# Designing a Minibinder for a Colicin Immunity Protein

The target was a bacterial colicin immunity protein.

Target sequence: MLERKELIDLIEQIKNFEGTEEEEDILFEKLQNLVLDPEISDYIYWTDMSSEEIADKVLAYKPIILENK

Starting minibinder: SITRIVQRAVESRDADRVLSVMILLRSMIKRTMAEMARARNAGDERRLATLSMTDKLLGRLYRRAYRVRQELLREAAQQ

Computed backbone of the complex, before any changes:
Amino acid sequence: MLERKELIDLIEQIKNFEGTEEEEDILFEKLQNLVLDPEISDYIYWTDMSSEEIADKVLAYKPIILENK
Amino acid sequence: SITRIVQRAVESRDADRVLSVMILLRSMIKRTMAEMARARNAGDERRLATLSMTDKLLGRLYRRAYRVRQELLREAAQQ
């Protein structure tokens, strides 16, 4: 279900976001609907992880849907 | 209320105080997401909707505090 590219792009938008709080809320709501990993905020705000690293971390989280690759 | 606590911290212009509320919000967000997972598994859509609104509020407050802290750190570095 969750596409790696879509997740990376969304995380990148969030990390580089410069807009209204309402617009940012929409991005985070989208992220929250895609991600079950409760540590996601830590990856974004408390580490130096790239958007790719964060996406891979989140996709490895159980019970996140692991795509057949 | 958490909104008032965050607002007072932001208004204080004290980076350490803002960091303290960021740590509190971090904990609340993690708990809320865990409760959302439980509600989702139980099929409790009403509770999930309520928790989702809480998560949205906490996220907004967290991001606001983050931006203010980054601003304060930037200002301190320019002195």
């Amino acid at each position: 279900m969750l596409e790696r590219k879509e997740l990376i792009d969304l995380i990148e938008q969030i990390k580089n976001f410069e807009g209204t709080e309402e617009e940012e809320d929409i991005l985070f709501e989208k992220l929250q609907n895609l991600v079950l990993d409760p540590e996601i905020s830590d990856y974004i705000y408390w580490t130096d992880m790239s958007s790719e690293e964060i996406a891979d971390k989140v996709l490895a989280y159980k019970p996140i849907i692991l795509e057949n690759k | 209320s958490i909104t008032r606590i965050v607002q007072r911290a932001v208004e204080s212009r004290d980076a350490d105080r803002v960091l303290s509320v960021m740590i509190l919000l971090r904990s609340m967000i993690k708990r809320t997401m865990a409760e959302m997972a439980r509600a989702r598994n139980a099929g409790d859509e009403r509770r999930l909707a309520t928790l989702s609104m809480t998560d949205k509020l906490l996220g907004r407050l967290y991001r606001r505090a983050y931006r203010v802290r980054q601003e304060l750190l930037r200002e301190a570095a320019q002195q």

All structures and binding effects described here were computed rather than measured.

## 1. K30Y

After K30Y, the interface with the target was predicted to be far more stable. In the binder's second helix, K30 had formed salt bridges with target E39 and D42. The tyrosine lay against both acids and hydrogen-bonded to D42.

Elsewhere, binder M33 lost contact with target P38, and binder R63 lost its salt bridge to target E24. A broad ring that still offered a polar group apparently outweighed these losses. This candidate became the best design so far.

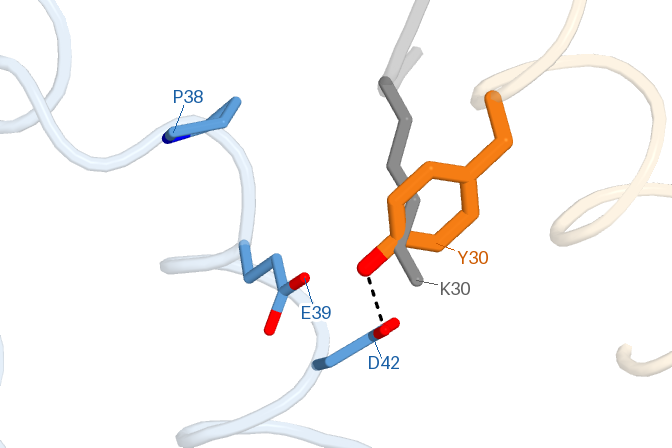
K30Y near target P38, E39 and D42, with the old side chain in gray, the new one in orange and target residues in blue. Throughout, dashed lines are the polar contacts of just the one model drawn; only those that persist from model to model count as bonds in the text.

## 2. R63L

On evaluation, the R63L candidate was expected to bind far more weakly than the best design so far. In the binder's third helix, R63 had rested against target E24, F28 and Y45 and formed a salt bridge with D25. The variant had no reliable bound structure. Leucine could suit the aromatic neighbors, but presumably offered nothing to the acids.

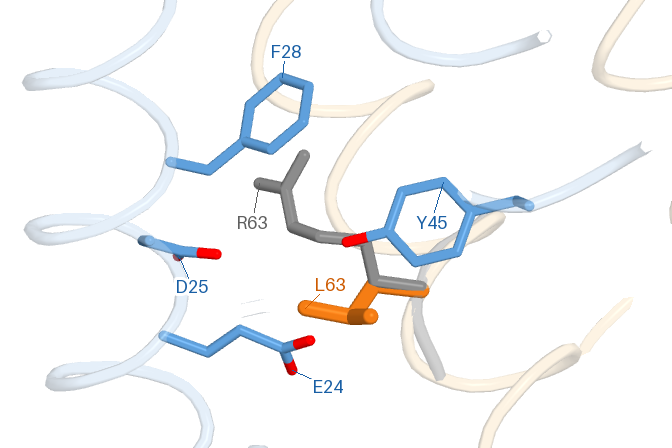
R63L beside target E24, D25, F28 and Y45.

## 3. R63S

Introduced into the binder, R63S severely compromised the predicted affinity. The candidate could not be placed on the target with confidence. Short and neutral, serine probably gave up both the charge pairing with target D25 and the packing against F28 and Y45.

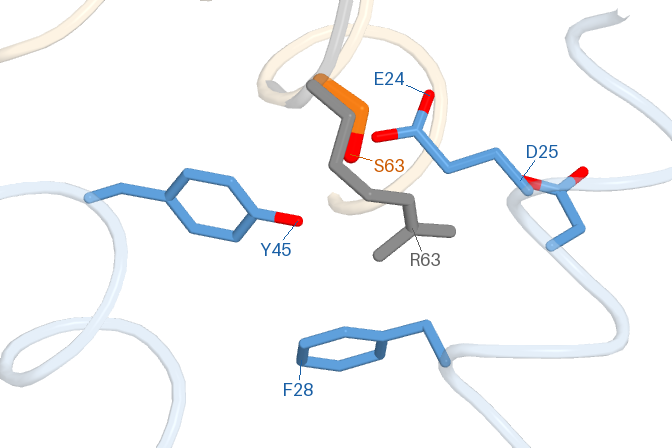
R63S with target E24, D25, F28 and Y45.

## 4. R63K

The R63K variant was predicted to bind much less strongly. Although lysine preserved the positive charge, no dependable binding arrangement emerged. Charge alone thus seemed insufficient: arginine's longer reach and flat guanidinium group may have been needed to engage target D25 and the aromatic rings together.

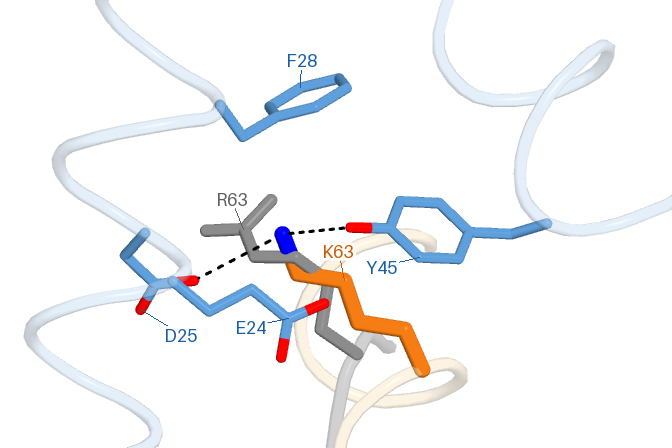
R63K near target E24, D25, F28 and Y45.

## 5. R26M

For binding to the target, R26M was computed to be highly unfavorable. In the binder's second helix, R26 had lain against target D42 and W46, forming a salt bridge with the acid. The variant's contacts were uncertain. Methionine kept a long, flexible chain but no charge, which suggested that packing alone could not replace arginine here.

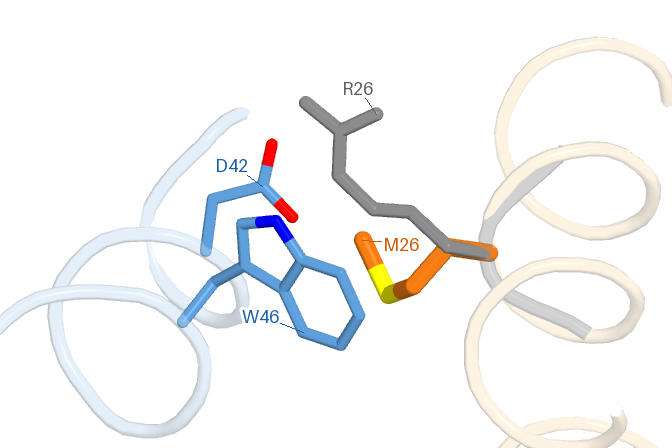
R26M beside target D42 and W46.

## 6. R60Y

The binder was changed by R60Y, and a large impairment of modelled binding followed. In the third helix, R60 had touched target E21 and formed a salt bridge with D25. No trustworthy complex was obtained with tyrosine, whose bulky ring may have fitted poorly among these acids.

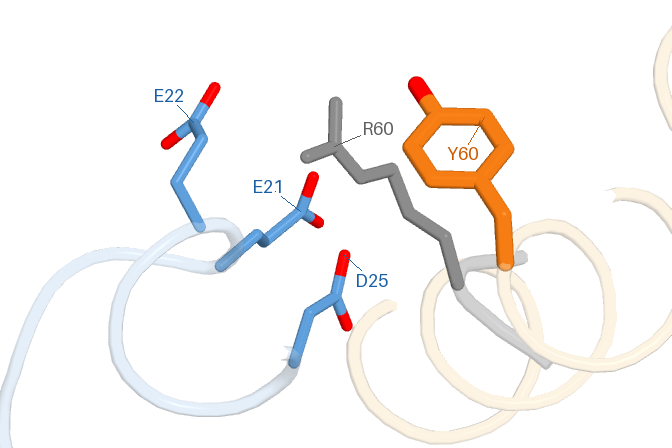
R60Y with target E21, E22 and D25.

## 7. I23V+R26Y

After I23V+R26Y, the modelled interface was far less stable. Both original residues had contacted target W46 from the binder's second helix, and R26 had also paired with target D42. The candidate's position on the target was unresolved. Loss of the salt bridge was a plausible cause, but its effect could not be separated from the shortening of I23.

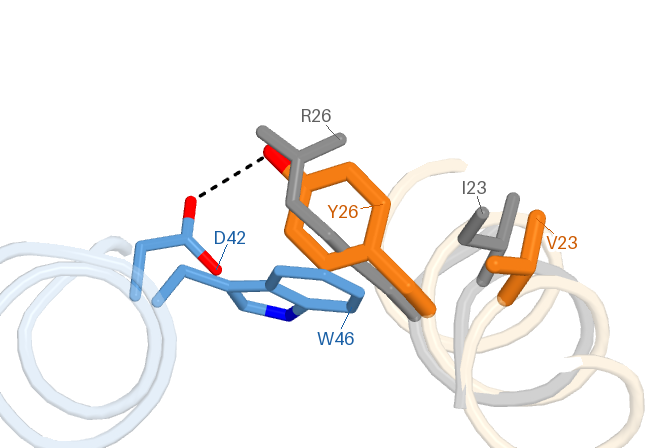
I23V+R26Y near target D42 and W46.

## 8. R63Y

When R63Y was evaluated, its predicted binding was far weaker than that of the best design so far. No convincing bound structure was found. Tyrosine might in principle have packed against target F28 and Y45, but it could not reproduce arginine's salt bridge to D25, and its rigid ring may have been hard to accommodate.

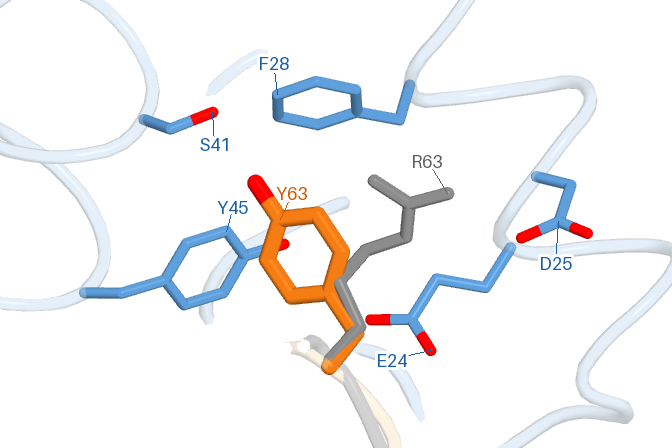
R63Y among target E24, D25, F28, S41 and Y45.

## 9. R26I

Placed in the binder, R26I gave a sharply reduced computed affinity. The new contacts could not be established. Branched and nonpolar, isoleucine had no means of pairing with target D42, and it probably also lacked arginine's reach along W46.

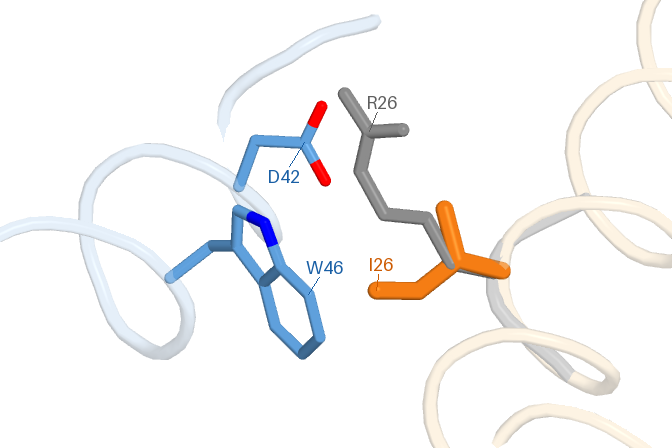
R26I beside target D42 and W46.

## 10. Y62I+R63S

The Y62I+R63S variant was expected to bind far less strongly. These neighbors in the binder's third helix had both touched target Y45, and without them the bound arrangement was uncertain. R63S alone had already caused a large predicted loss, so this candidate said little about isoleucine at position 62.

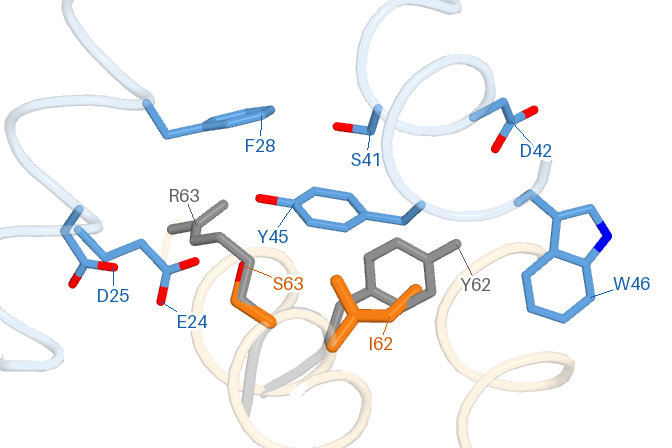
Y62I+R63S with target E24, D25, F28, Y45 and W46.

## 11. R31T+R60H

Against this target, R31T+R60H was predicted to be favorable. Position 31, in the binder's second helix, made no lasting target contact as either arginine or threonine. H60 stayed against target E21 and D25, replacing the salt bridge to D25 with a hydrogen bond. Binder R63 gained packing against D25, and binder R67 gained a hydrogen bond to the backbone of target K15.

The compact, polar histidine may have fitted where tyrosine had not, although neither mutation was tested alone and the credit could not be assigned. Both joined K30Y in the best design so far.

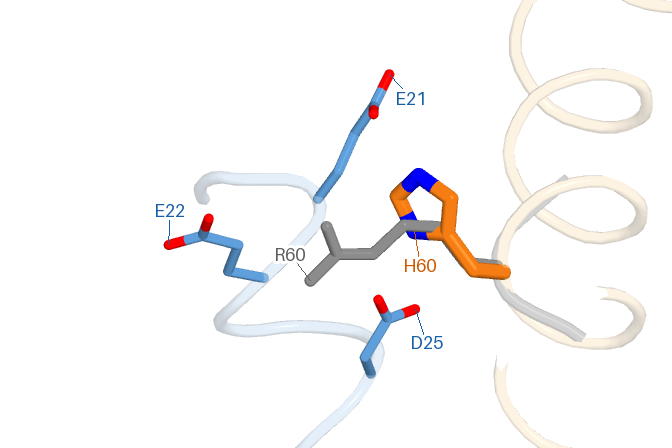
R60H near target E21, E22 and D25.

## 12. L19F+R67S

The binder was altered by L19F+R67S, and the predicted result was a severe impairment of binding. L19, in the second helix, had touched target W46. R67, in the third, had formed a salt bridge with target E24 and hydrogen bonds to the backbone of I14 and K15.

The variant could not be positioned reliably. Serine was probably too short to maintain that polar network, and phenylalanine may have crowded W46, but either mutation could have been responsible.

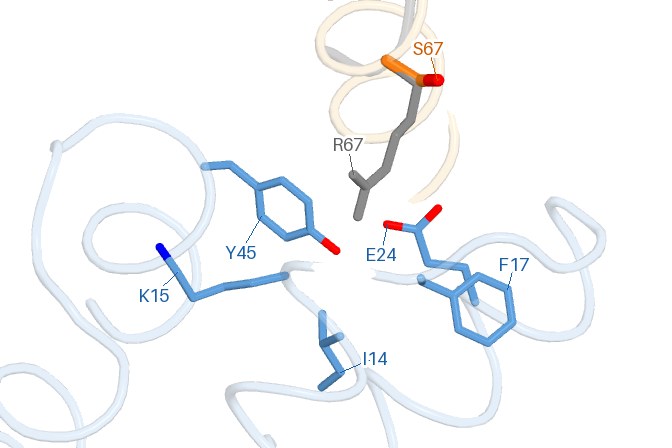
R67S with target I14, K15, F17, E24 and Y45.

## 13. R26A

The interface after R26A was computed to be much less stable. Alanine removed both the charged group that had paired with target D42 and most of the chain that had lain against W46, and no well-defined complex emerged. Together with the methionine and isoleucine results, this suggested a need for positive charge at the end of a long side chain.

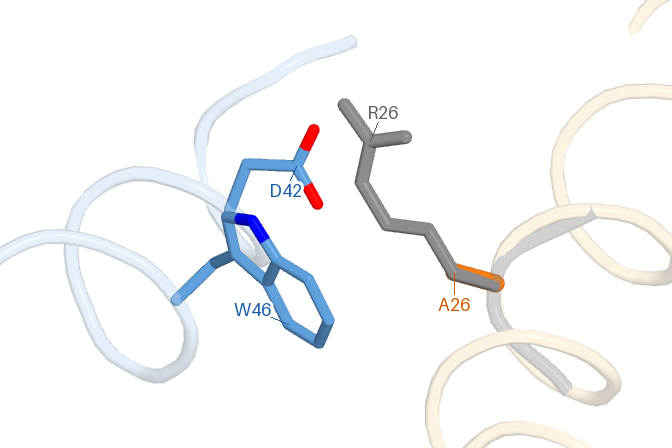
R26A beside target D42 and W46.

## 14. M22V

Evaluation of M22V gave a binder predicted to bind far more weakly than the best design so far. In the second helix, M22 had been one of the nonpolar residues gathered around target W46. The valine's contacts remained unknown. Its shorter, branched side chain may have failed to reach the indole ring, and valine is also less suited to a helix.

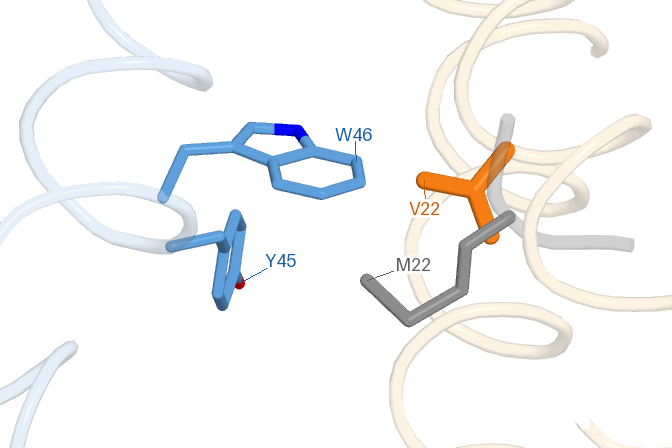
M22V near target Y45 and W46.

## 15. Y62F

Introduced into the binder, Y62F improved the predicted affinity. In the third helix, Y62 had rested against target Y45, whereas phenylalanine contacted both Y45 and W46. Elsewhere, binder K56 gained contact with target E29, and binder R67 lost its hydrogen bond to the backbone of target K15.

The starting design's hydrogen bond between Y62 and target W46 was already absent by this stage. Removing the hydroxyl therefore probably cost little and let the ring settle against both aromatic residues. The mutation was carried forward.

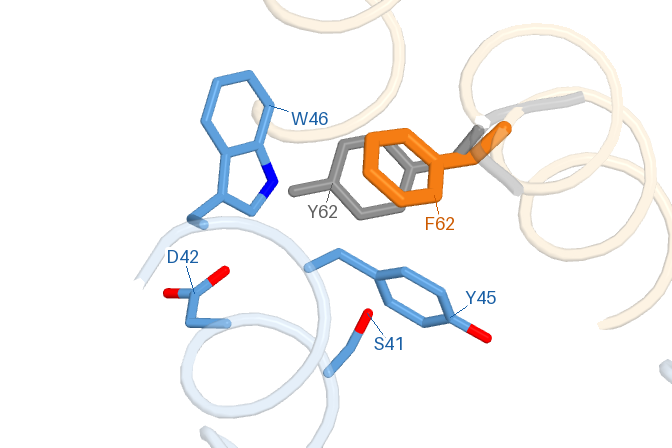
Y62F with target S41, D42, Y45 and W46.

## 16. R26I

The R26I variant, this time made from the design containing F62, was predicted to bind far less strongly. As before, it had no reliable bound structure. R26 had still paired with target D42 and touched W46, and the intervening mutations had apparently not made that role dispensable.

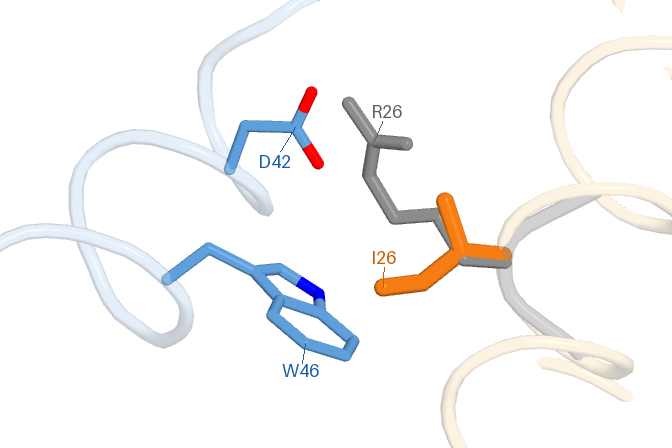
R26I near target D42 and W46.

## 17. L19G

For the modelled interaction with the target, L19G was unfavorable. Leucine had contacted target W46 from the binder's second helix, while glycine made no persistent contact. The loss of nonpolar surface was a likely cause, perhaps compounded by glycine's tendency to loosen helices. Leucine was retained.

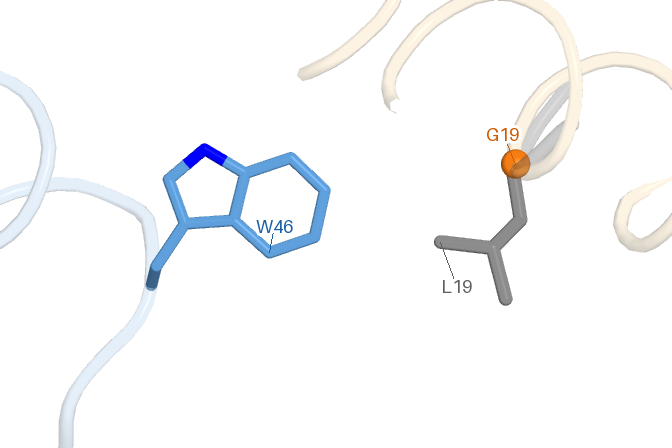
L19G beside target W46.

## The final design and the target's preferences

The best design overall was candidate 15, which carried K30Y+R31T+R60H+Y62F. Its interface was modelled with confidence, and it was predicted to bind far more strongly than the starting design.

Final sequence: SITRIVQRAVESRDADRVLSVMILLRSMIYTTMAEMARARNAGDERRLATLSMTDKLLGHLFRRAYRVRQELLREAAQQ

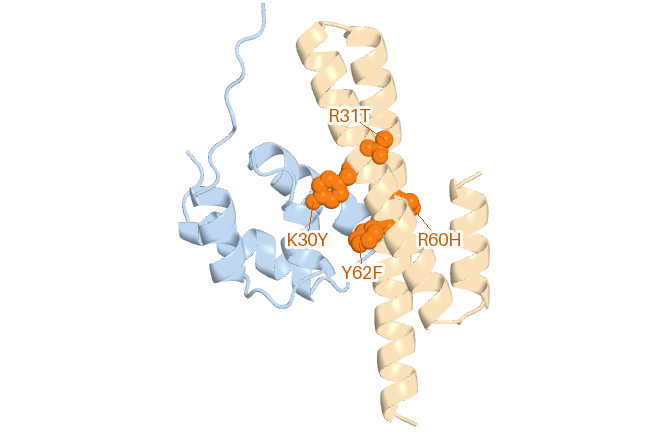
The final complex, with the target in pale blue, the binder in pale orange and side chains that differ from the start as orange spheres.

The predictions favored nonpolar packing around the target's Y45 and W46. Binder L19, M22 and I23 met W46, Y66 met Y45, and phenylalanine at position 62 touched both. At target D42, they favored arginine at binder position 26 and a hydrogen-bonding tyrosine at position 30.

Along the target's acidic E21, E24 and D25, the favored binder presented polar and basic side chains. R63 combined a salt bridge with aromatic packing, R64 paired with E21, and R67 linked E24 to the backbone of target I14. Position 60 accepted histidine, at least alongside R31T.

The predictions argued against replacing binder R26 or R63, even with lysine in the latter case. They also disfavored shortening L19 or M22, placing tyrosine at position 60, and combining L19F with R67S.